Fitting a nanobody to MazF

The surface of MazF that this nanobody covers in the models is made mostly of beta strands and their connecting loops. The target is a MazF toxin-family protein from Desulfurellales, and the sequence may be just one domain of it.

Target: MTRYSFGDIVIIGFPFTNMNNAVMRPAMVLVDIGDEDVIVCKITSQKRDVDTDLYINNWRDKGLLRQSYVRLSKIATLNRKDIKKKMDRLNEEDIEKAKDILRKLLEL

Starting nanobody: DVQLVESGGGLVQPGGSLRLSCAASESPSSDGFSAWYRQGPGEQRELVAVIESDGTTNYADSVKGRFTISRDNAKNMVYLLMSNLRPEDTAVYYCNRDLFDPWGQGTQVTVSS

In silico complex, binder last:
């Protein structure tokens, strides 16, 4: 059964022995393919003046430590095992904005 | 986009040392890390060493005590000092910074008598 949804904020980690806290990064789920693969977008605190970044409203309540952005132009496919937990989910307004940016980026 | 160029590989005898370098075209983000991976013949790419933005380092068990990751943020350089090399360390070594950057071509390390 599919576990993640578009707009979920997850923590990804690298498969290091005893290293769960050493290399952990937030990301936003684009799609759970339903196999072992999950497609995600980068979340970063580095501000860029670009149309393909989405500011995350209420980032503090969502467990992020600084003002953060979804960089929708930076996409990766991860193995499900690399997702360590779900932190939260974008609010509905931000989800709709993310979808609009992706439609433009993908020329749909 | 960031370009990553690995260098410093070569042929070395068992027990020898090499220093790998990774040049990046941009400074890392404040929440980024730097890491070295390696891929042996017919194997999947595996994580070898990581250095976090705060300087904390971690290593794969197979290289602990022999490899040291370090960086020079002013030069946008990341290094891997490899000591006491073994034939099983033979691989192409790659650097990467946050999984979202393109991989470089890597640098070949060959350890043989």
């Amino acid at each position: 059964m599919t576990r993640y949804s578009f707009g979920d904020i997850v923590i990804i980690g690298f498969p290091f022995t005893n290293m769960n806290n050493a290399v952990m990064r937030p990301a936003m789920v684009l799609v759970d393919i339903g196999d072992e693969d999950v497609i995600v977008c980068k979340i970063t605190s580095q501000k860029r003046d670009v149309d393909t970044d989405l500011y995350i409203n209420n980032w503090r309540d969502k467990g992020l430590l600084r003002q953060s952005y979804v960089r929708l132009s930076k996409i990766a496919t991860l193995n499900r095992k690399d997702i360590k937990k779900k932190m939260d989910r974008l609010n509905e307004e931000d989800i709709e904005k993310a979808k609009d940016i992706l439609r433009k980026l993908l020329e749909l | 986009d960031v370009q990553l160029v690995e260098s410093g590989g070569g042929l070395v005898q068992p027990g020898g040392s090499l220093r790998l370098s990774c040049a990046a075209s941009e400074s890392p983000s404040s929440d980024g890390f730097s890491a070295w991976y390696r891929q042996g013949p017919g194997e999947q790419r595996e994580l070898v060493a990581v250095i976090e933005s705060d300087g904390t380092t971690n290593y794969a068990d197979s290289v602990k005590g022999r490899f040291t990751i370090s960086r020079d943020n002013a030069k946008n350089m990341v290094y891997l000092l490899m000591s006491n090399l073994r034939p099983e360390d033979t691989a192409v070594y790659y650097c990467n910074r946050d999984l979202f950057d393109p991989w470089g071509q890597g640098t070949q390390v060959t350890v043989s008598s």

All structures and outcomes here are computed predictions, and none has been tested in the laboratory. Residues are numbered sequentially along each chain, not by an antibody scheme. Every replacement is in the nanobody, and each mutant is built from and compared with the reference, the best design so far. The first reference is the starting nanobody, which the model cannot place reliably on MazF, so its residues have no dependable contacts.

Problem. Y59V shrinks an aromatic side chain in CDR2, while D98E lengthens an acid in CDR3. How does the pair fare?

Solution. The calculation disfavors it. The mutant's position remains uncertain, and the two effects cannot be separated here.

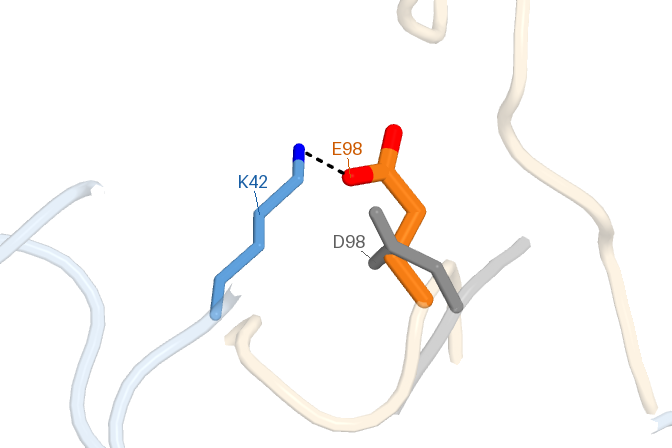
D98E near target K42, with the old side chain gray, the new one orange and target residues blue. Dashes in these pictures mark polar contacts in a single prediction; the text follows the consensus of the predictions, so the two can differ.

Problem. T57I exchanges a small polar CDR2 residue for a hydrophobic one. What follows?

Solution. The prediction hardly moves. The extra hydrocarbon does not settle the nanobody on the target, and T57 stays.

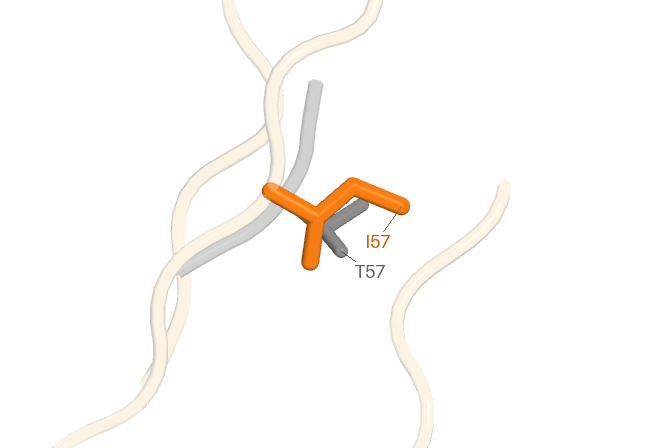
T57I, with the old binder laid onto the new pose and no target residue near enough to draw.

Problem. Y59W in CDR2 and L99F in CDR3 both enlarge side chains with no established partners. What is their combined effect?

Solution. The mutant is about as likely to bind as the reference, by the model, and is not kept. It does take up a position, with F99 against target I12, G13, F14 and R25, and W59 grazing target M19. Plausible contacts alone do not guarantee a better design.

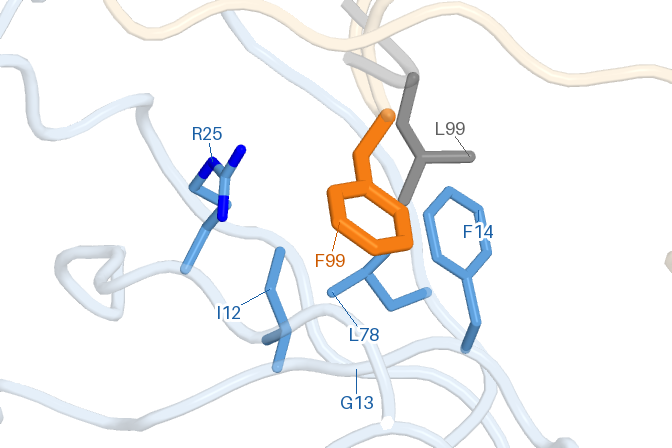
L99F with target I12, G13, F14, R25 and L78.

Problem. Y59N puts a small amide in CDR2, and D98F swaps a CDR3 acid for an aromatic ring. How do they compare with the reference?

Solution. This combination is disfavored by the calculation. With no dependable placement, there are no contacts to explain why.

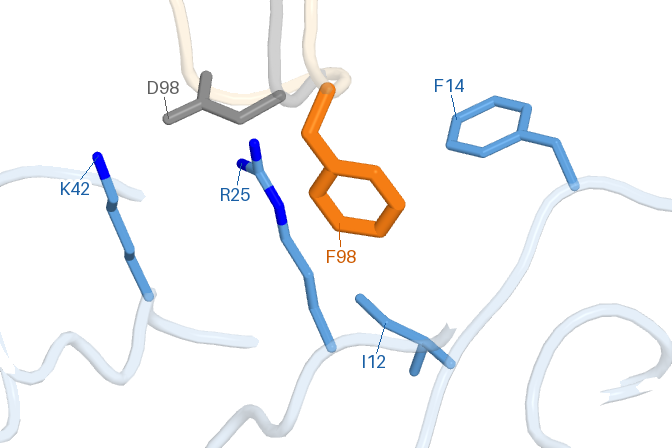
D98F with target I12, F14, R25 and K42.

Problem. D98T alone removes the CDR3 charge while keeping the side chain small and polar. What does the model predict?

Solution. Binding becomes less likely, and the placement is still unresolved. The single replacement suggests that aspartate offers something here that threonine cannot.

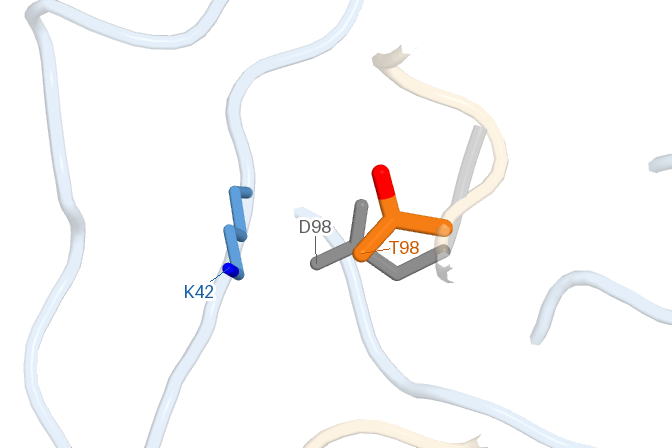
D98T beside target K42.

Problem. D31N turns a CDR1 acid with no known partner into an amide of similar shape. Does the difference matter?

Solution. By the model, the mutant is less likely to bind. The lost charge may be responsible, but no trustworthy structure shows a partner for it.

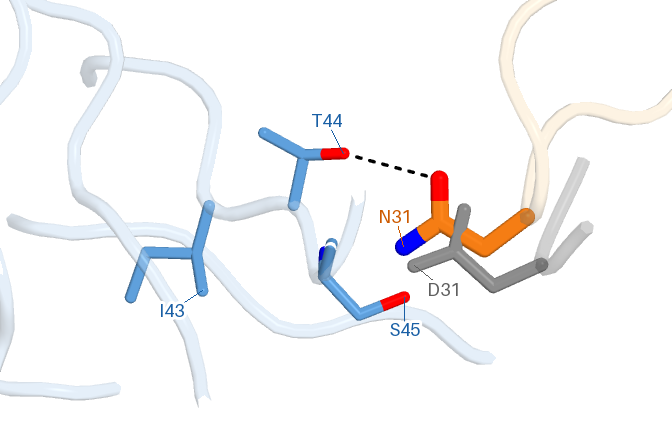
D31N with target I43, T44 and S45.

Problem. L99F and F100I move an aromatic ring one place earlier in CDR3. What is the result?

Solution. The calculation disfavors the mutant and cannot dock it convincingly. L99F appeared earlier in a neutral pair, which casts suspicion on F100I without isolating it.

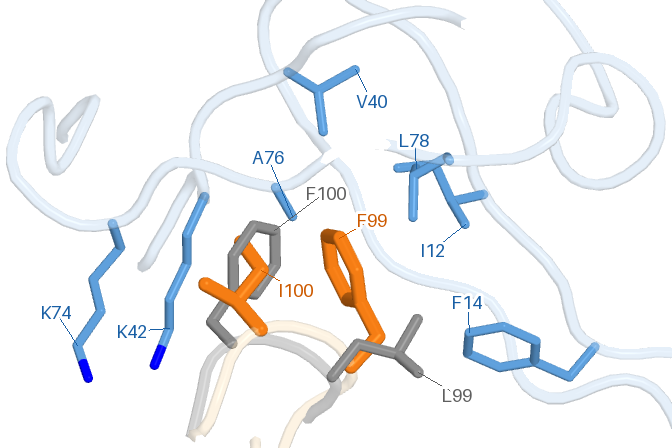
L99F and F100I with target I12, F14, V40, K42, K74, A76 and L78.

Problem. Y59V now removes the CDR2 ring with no accompanying replacement. How does it fare?

Solution. The calculation is indifferent, the placement stays uncertain, and Y59 is retained. This points to D98E as the likelier cause of the first mutant's setback.

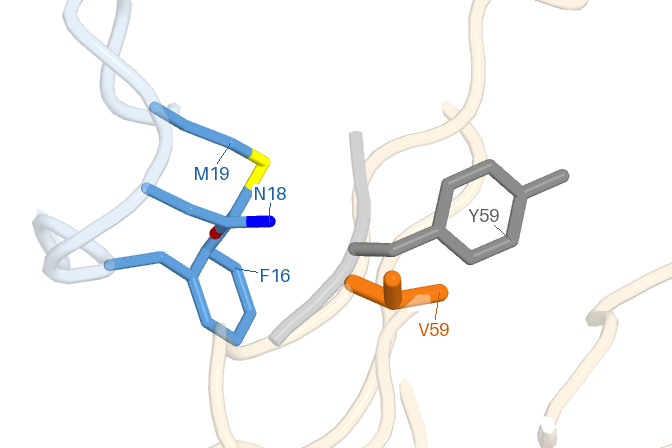
Y59V with target F16, N18 and M19.

Problem. F33D in CDR1 and V50D in CDR2 turn two hydrophobic residues into acids. What happens?

Solution. The model finds binding less likely and offers no firm arrangement. Losing nonpolar surface may be costly, though neither replacement is tested alone.

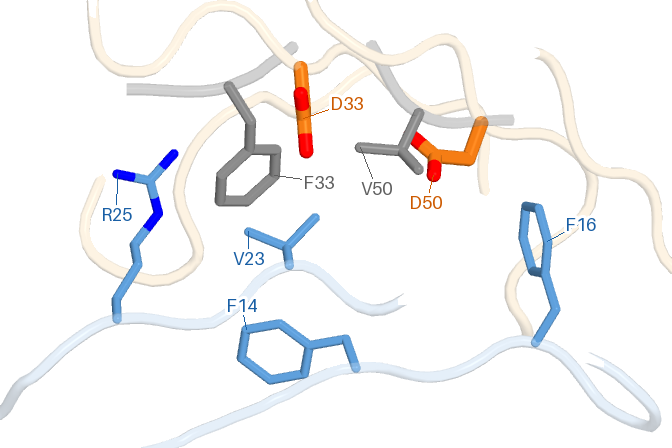
F33D and V50D with target F14, F16, V23 and R25.

Problem. N58D adds a negative charge to CDR2 with little change in shape. What does it do?

Solution. It leaves the prediction essentially unchanged. The nanobody still has no clear site, so the starting design remains the reference.

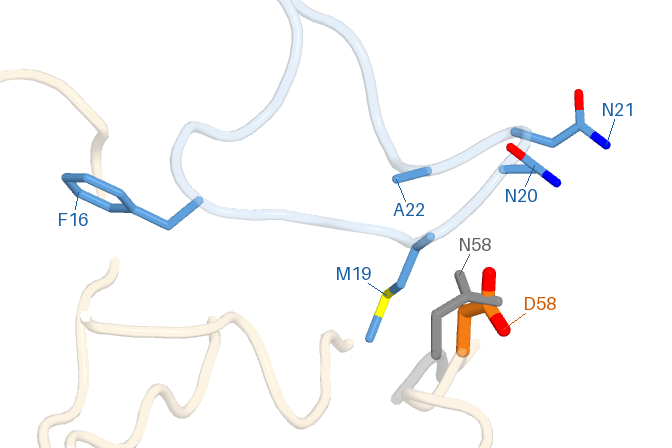
N58D with target F16, M19, N20, N21 and A22.

Problem. S29D puts an acid in place of a CDR1 serine that has no established contact. How does the calculation respond?

Solution. It favors the mutant, which becomes the reference. The nanobody now has a defined position, in which D29 forms salt bridges with target K42, R48 and R71, hydrogen bonds to T44 and rests against Q46. A carboxylate complements these three clustered positive charges and probably anchors the loop.

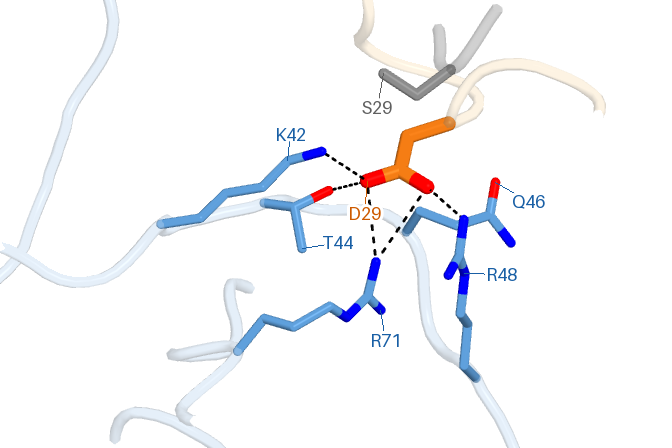
S29D with target K42, T44, Q46, R48 and R71.

Problem. D29N makes an amide of the acid that meets target K42, R48, R71, T44 and Q46. What is the effect?

Solution. The mutant is less likely to bind, by the model, and the defined position is lost. Asparagine has a similar size and can still hydrogen bond, so charge appears to be the essential feature. D29 stays.

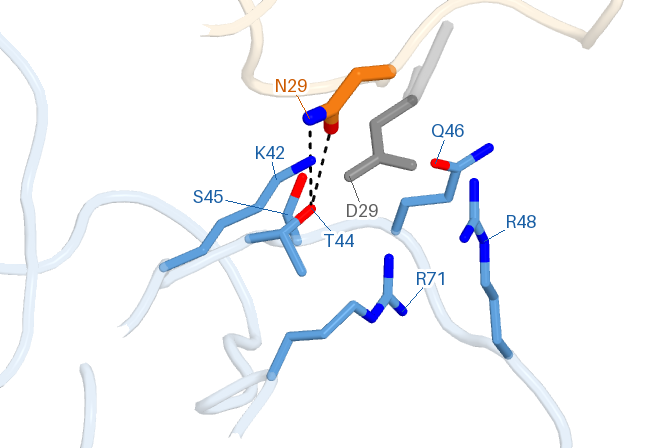
D29N with target K42, T44, S45, Q46, R48 and R71.

Problem. D101E lengthens a CDR3 acid that only brushes target K74. How does this mutant compare?

Solution. It is favored by the calculation and becomes the reference. E101 itself makes no lasting target contact. Elsewhere, nanobody D31 gains a backbone hydrogen bond to target R25 and stops packing against T44. The benefit may be indirect, but the contacts do not clearly explain it.

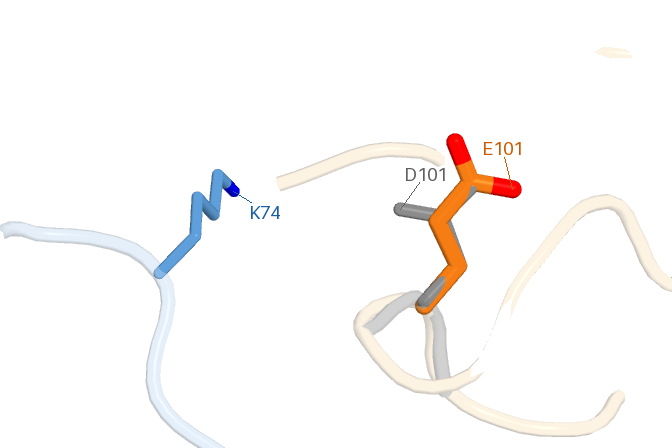
D101E near target K74.

Problem. D29E lengthens the CDR1 acid held by target K42, R48 and R71. L99K puts a positive charge in CDR3, where leucine lies against target I12, F14 and L78. What do they do together?

Solution. By the model, binding is more likely, and both replacements enter the reference. E29 keeps all of aspartate's partners. K99 gives up I12 but still lies along F14 and L78, and adds a salt bridge to target D82. Lysine plausibly suits this spot because its hydrocarbon stem covers nonpolar residues while its tip reaches an acid.

Elsewhere, nanobody E26 and E101 gain salt bridges to target R48 and K74 respectively, and nanobody D98 settles against target F14. Nanobody S30 loses a hydrogen bond to target Q46.

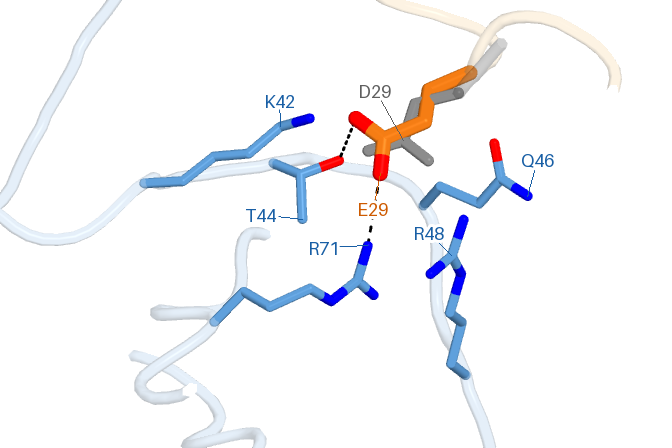
D29E with target K42, T44, Q46, R48 and R71.

Problem. E29D shortens the acid contacting target K42, R48, R71, T44 and Q46, with K99 left in place. Does length matter?

Solution. The calculation rates the two about equally, so E29 stays. Aspartate makes the same contacts, although nanobody K99 slips off target L78. Either acid seems to serve, which suggests that L99K supplied the previous gain.

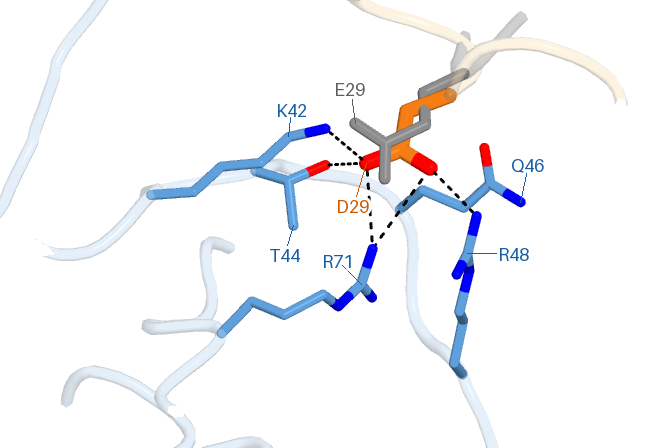
E29D with target K42, T44, Q46, R48 and R71.

Problem. In CDR3, D98E lengthens an acid that touches target F14 and pairs with K42. F100Y adds a hydroxyl to a ring nestled against target V40, C41, K42, K74, I75 and A76. What is the outcome?

Solution. The pair is disfavored by the calculation. E98 keeps F14 but trades the K42 salt bridge for one with R25, and Y100 loses V40. Other contacts shift too: nanobody V50 moves from target A22 to F16 and V23, nanobody E52 leaves target V23, and nanobody D61 exchanges its hydrogen bond to target N18 for contact with M19. The longer acid may fit poorly, in keeping with the earlier trouble at position 98, but the hydroxyl could also contribute.

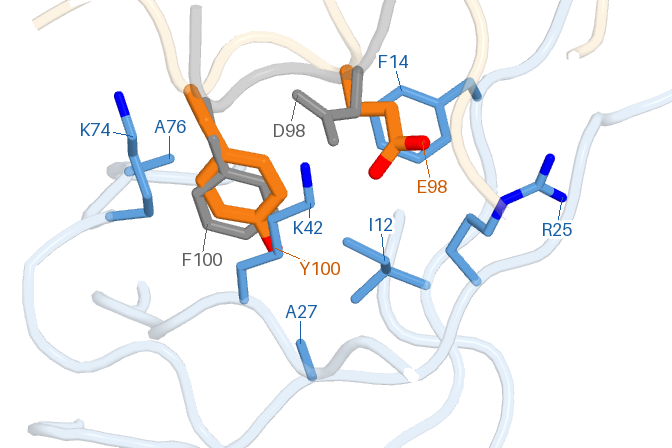
D98E and F100Y with target I12, F14, R25, A27, K42, K74 and A76.

The best design overall carries S29E, L99K and D101E. The calculation favors it far above the start, although confidence in its interface is only moderate.

Final nanobody: DVQLVESGGGLVQPGGSLRLSCAASESPESDGFSAWYRQGPGEQRELVAVIESDGTTNYADSVKGRFTISRDNAKNMVYLLMSNLRPEDTAVYYCNRDKFEPWGQGTQVTVSS

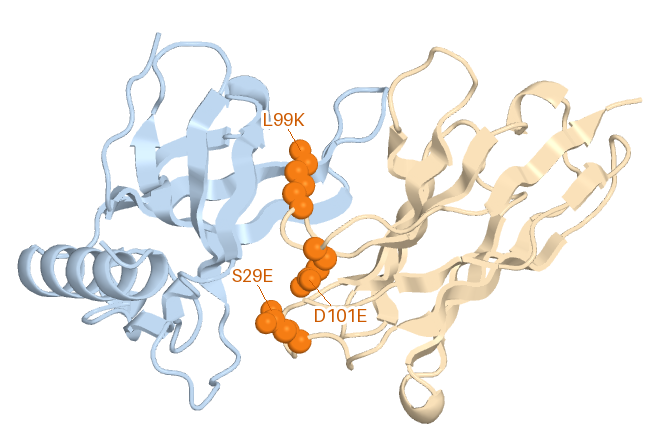
The final complex, with the target pale blue, the binder pale orange and side chains that differ from the start as orange spheres.

The predictions favor, most clearly, an acid at nanobody position 29 facing target K42, R48 and R71. Aspartate and glutamate both serve, whereas serine and asparagine leave the binder unsettled. They also favor lysine at 99, spanning target F14, L78 and D82, and glutamate at 101, which pairs with target K74 in the final model. Aspartate is best retained at 31, near target T44 and S45, and at 98, opposite target K42.

Nonpolar contacts complete the modelled interface. Nanobody F100 sits against the target strands bearing V40 and A76, while nanobody F33, L47 and V50 together cover target F14, F16, A22 and V23. The predictions argue against neutralizing positions 29, 31 or 98 and, less firmly because the replacements come in pairs, against altering F100 or making F33 and V50 acidic.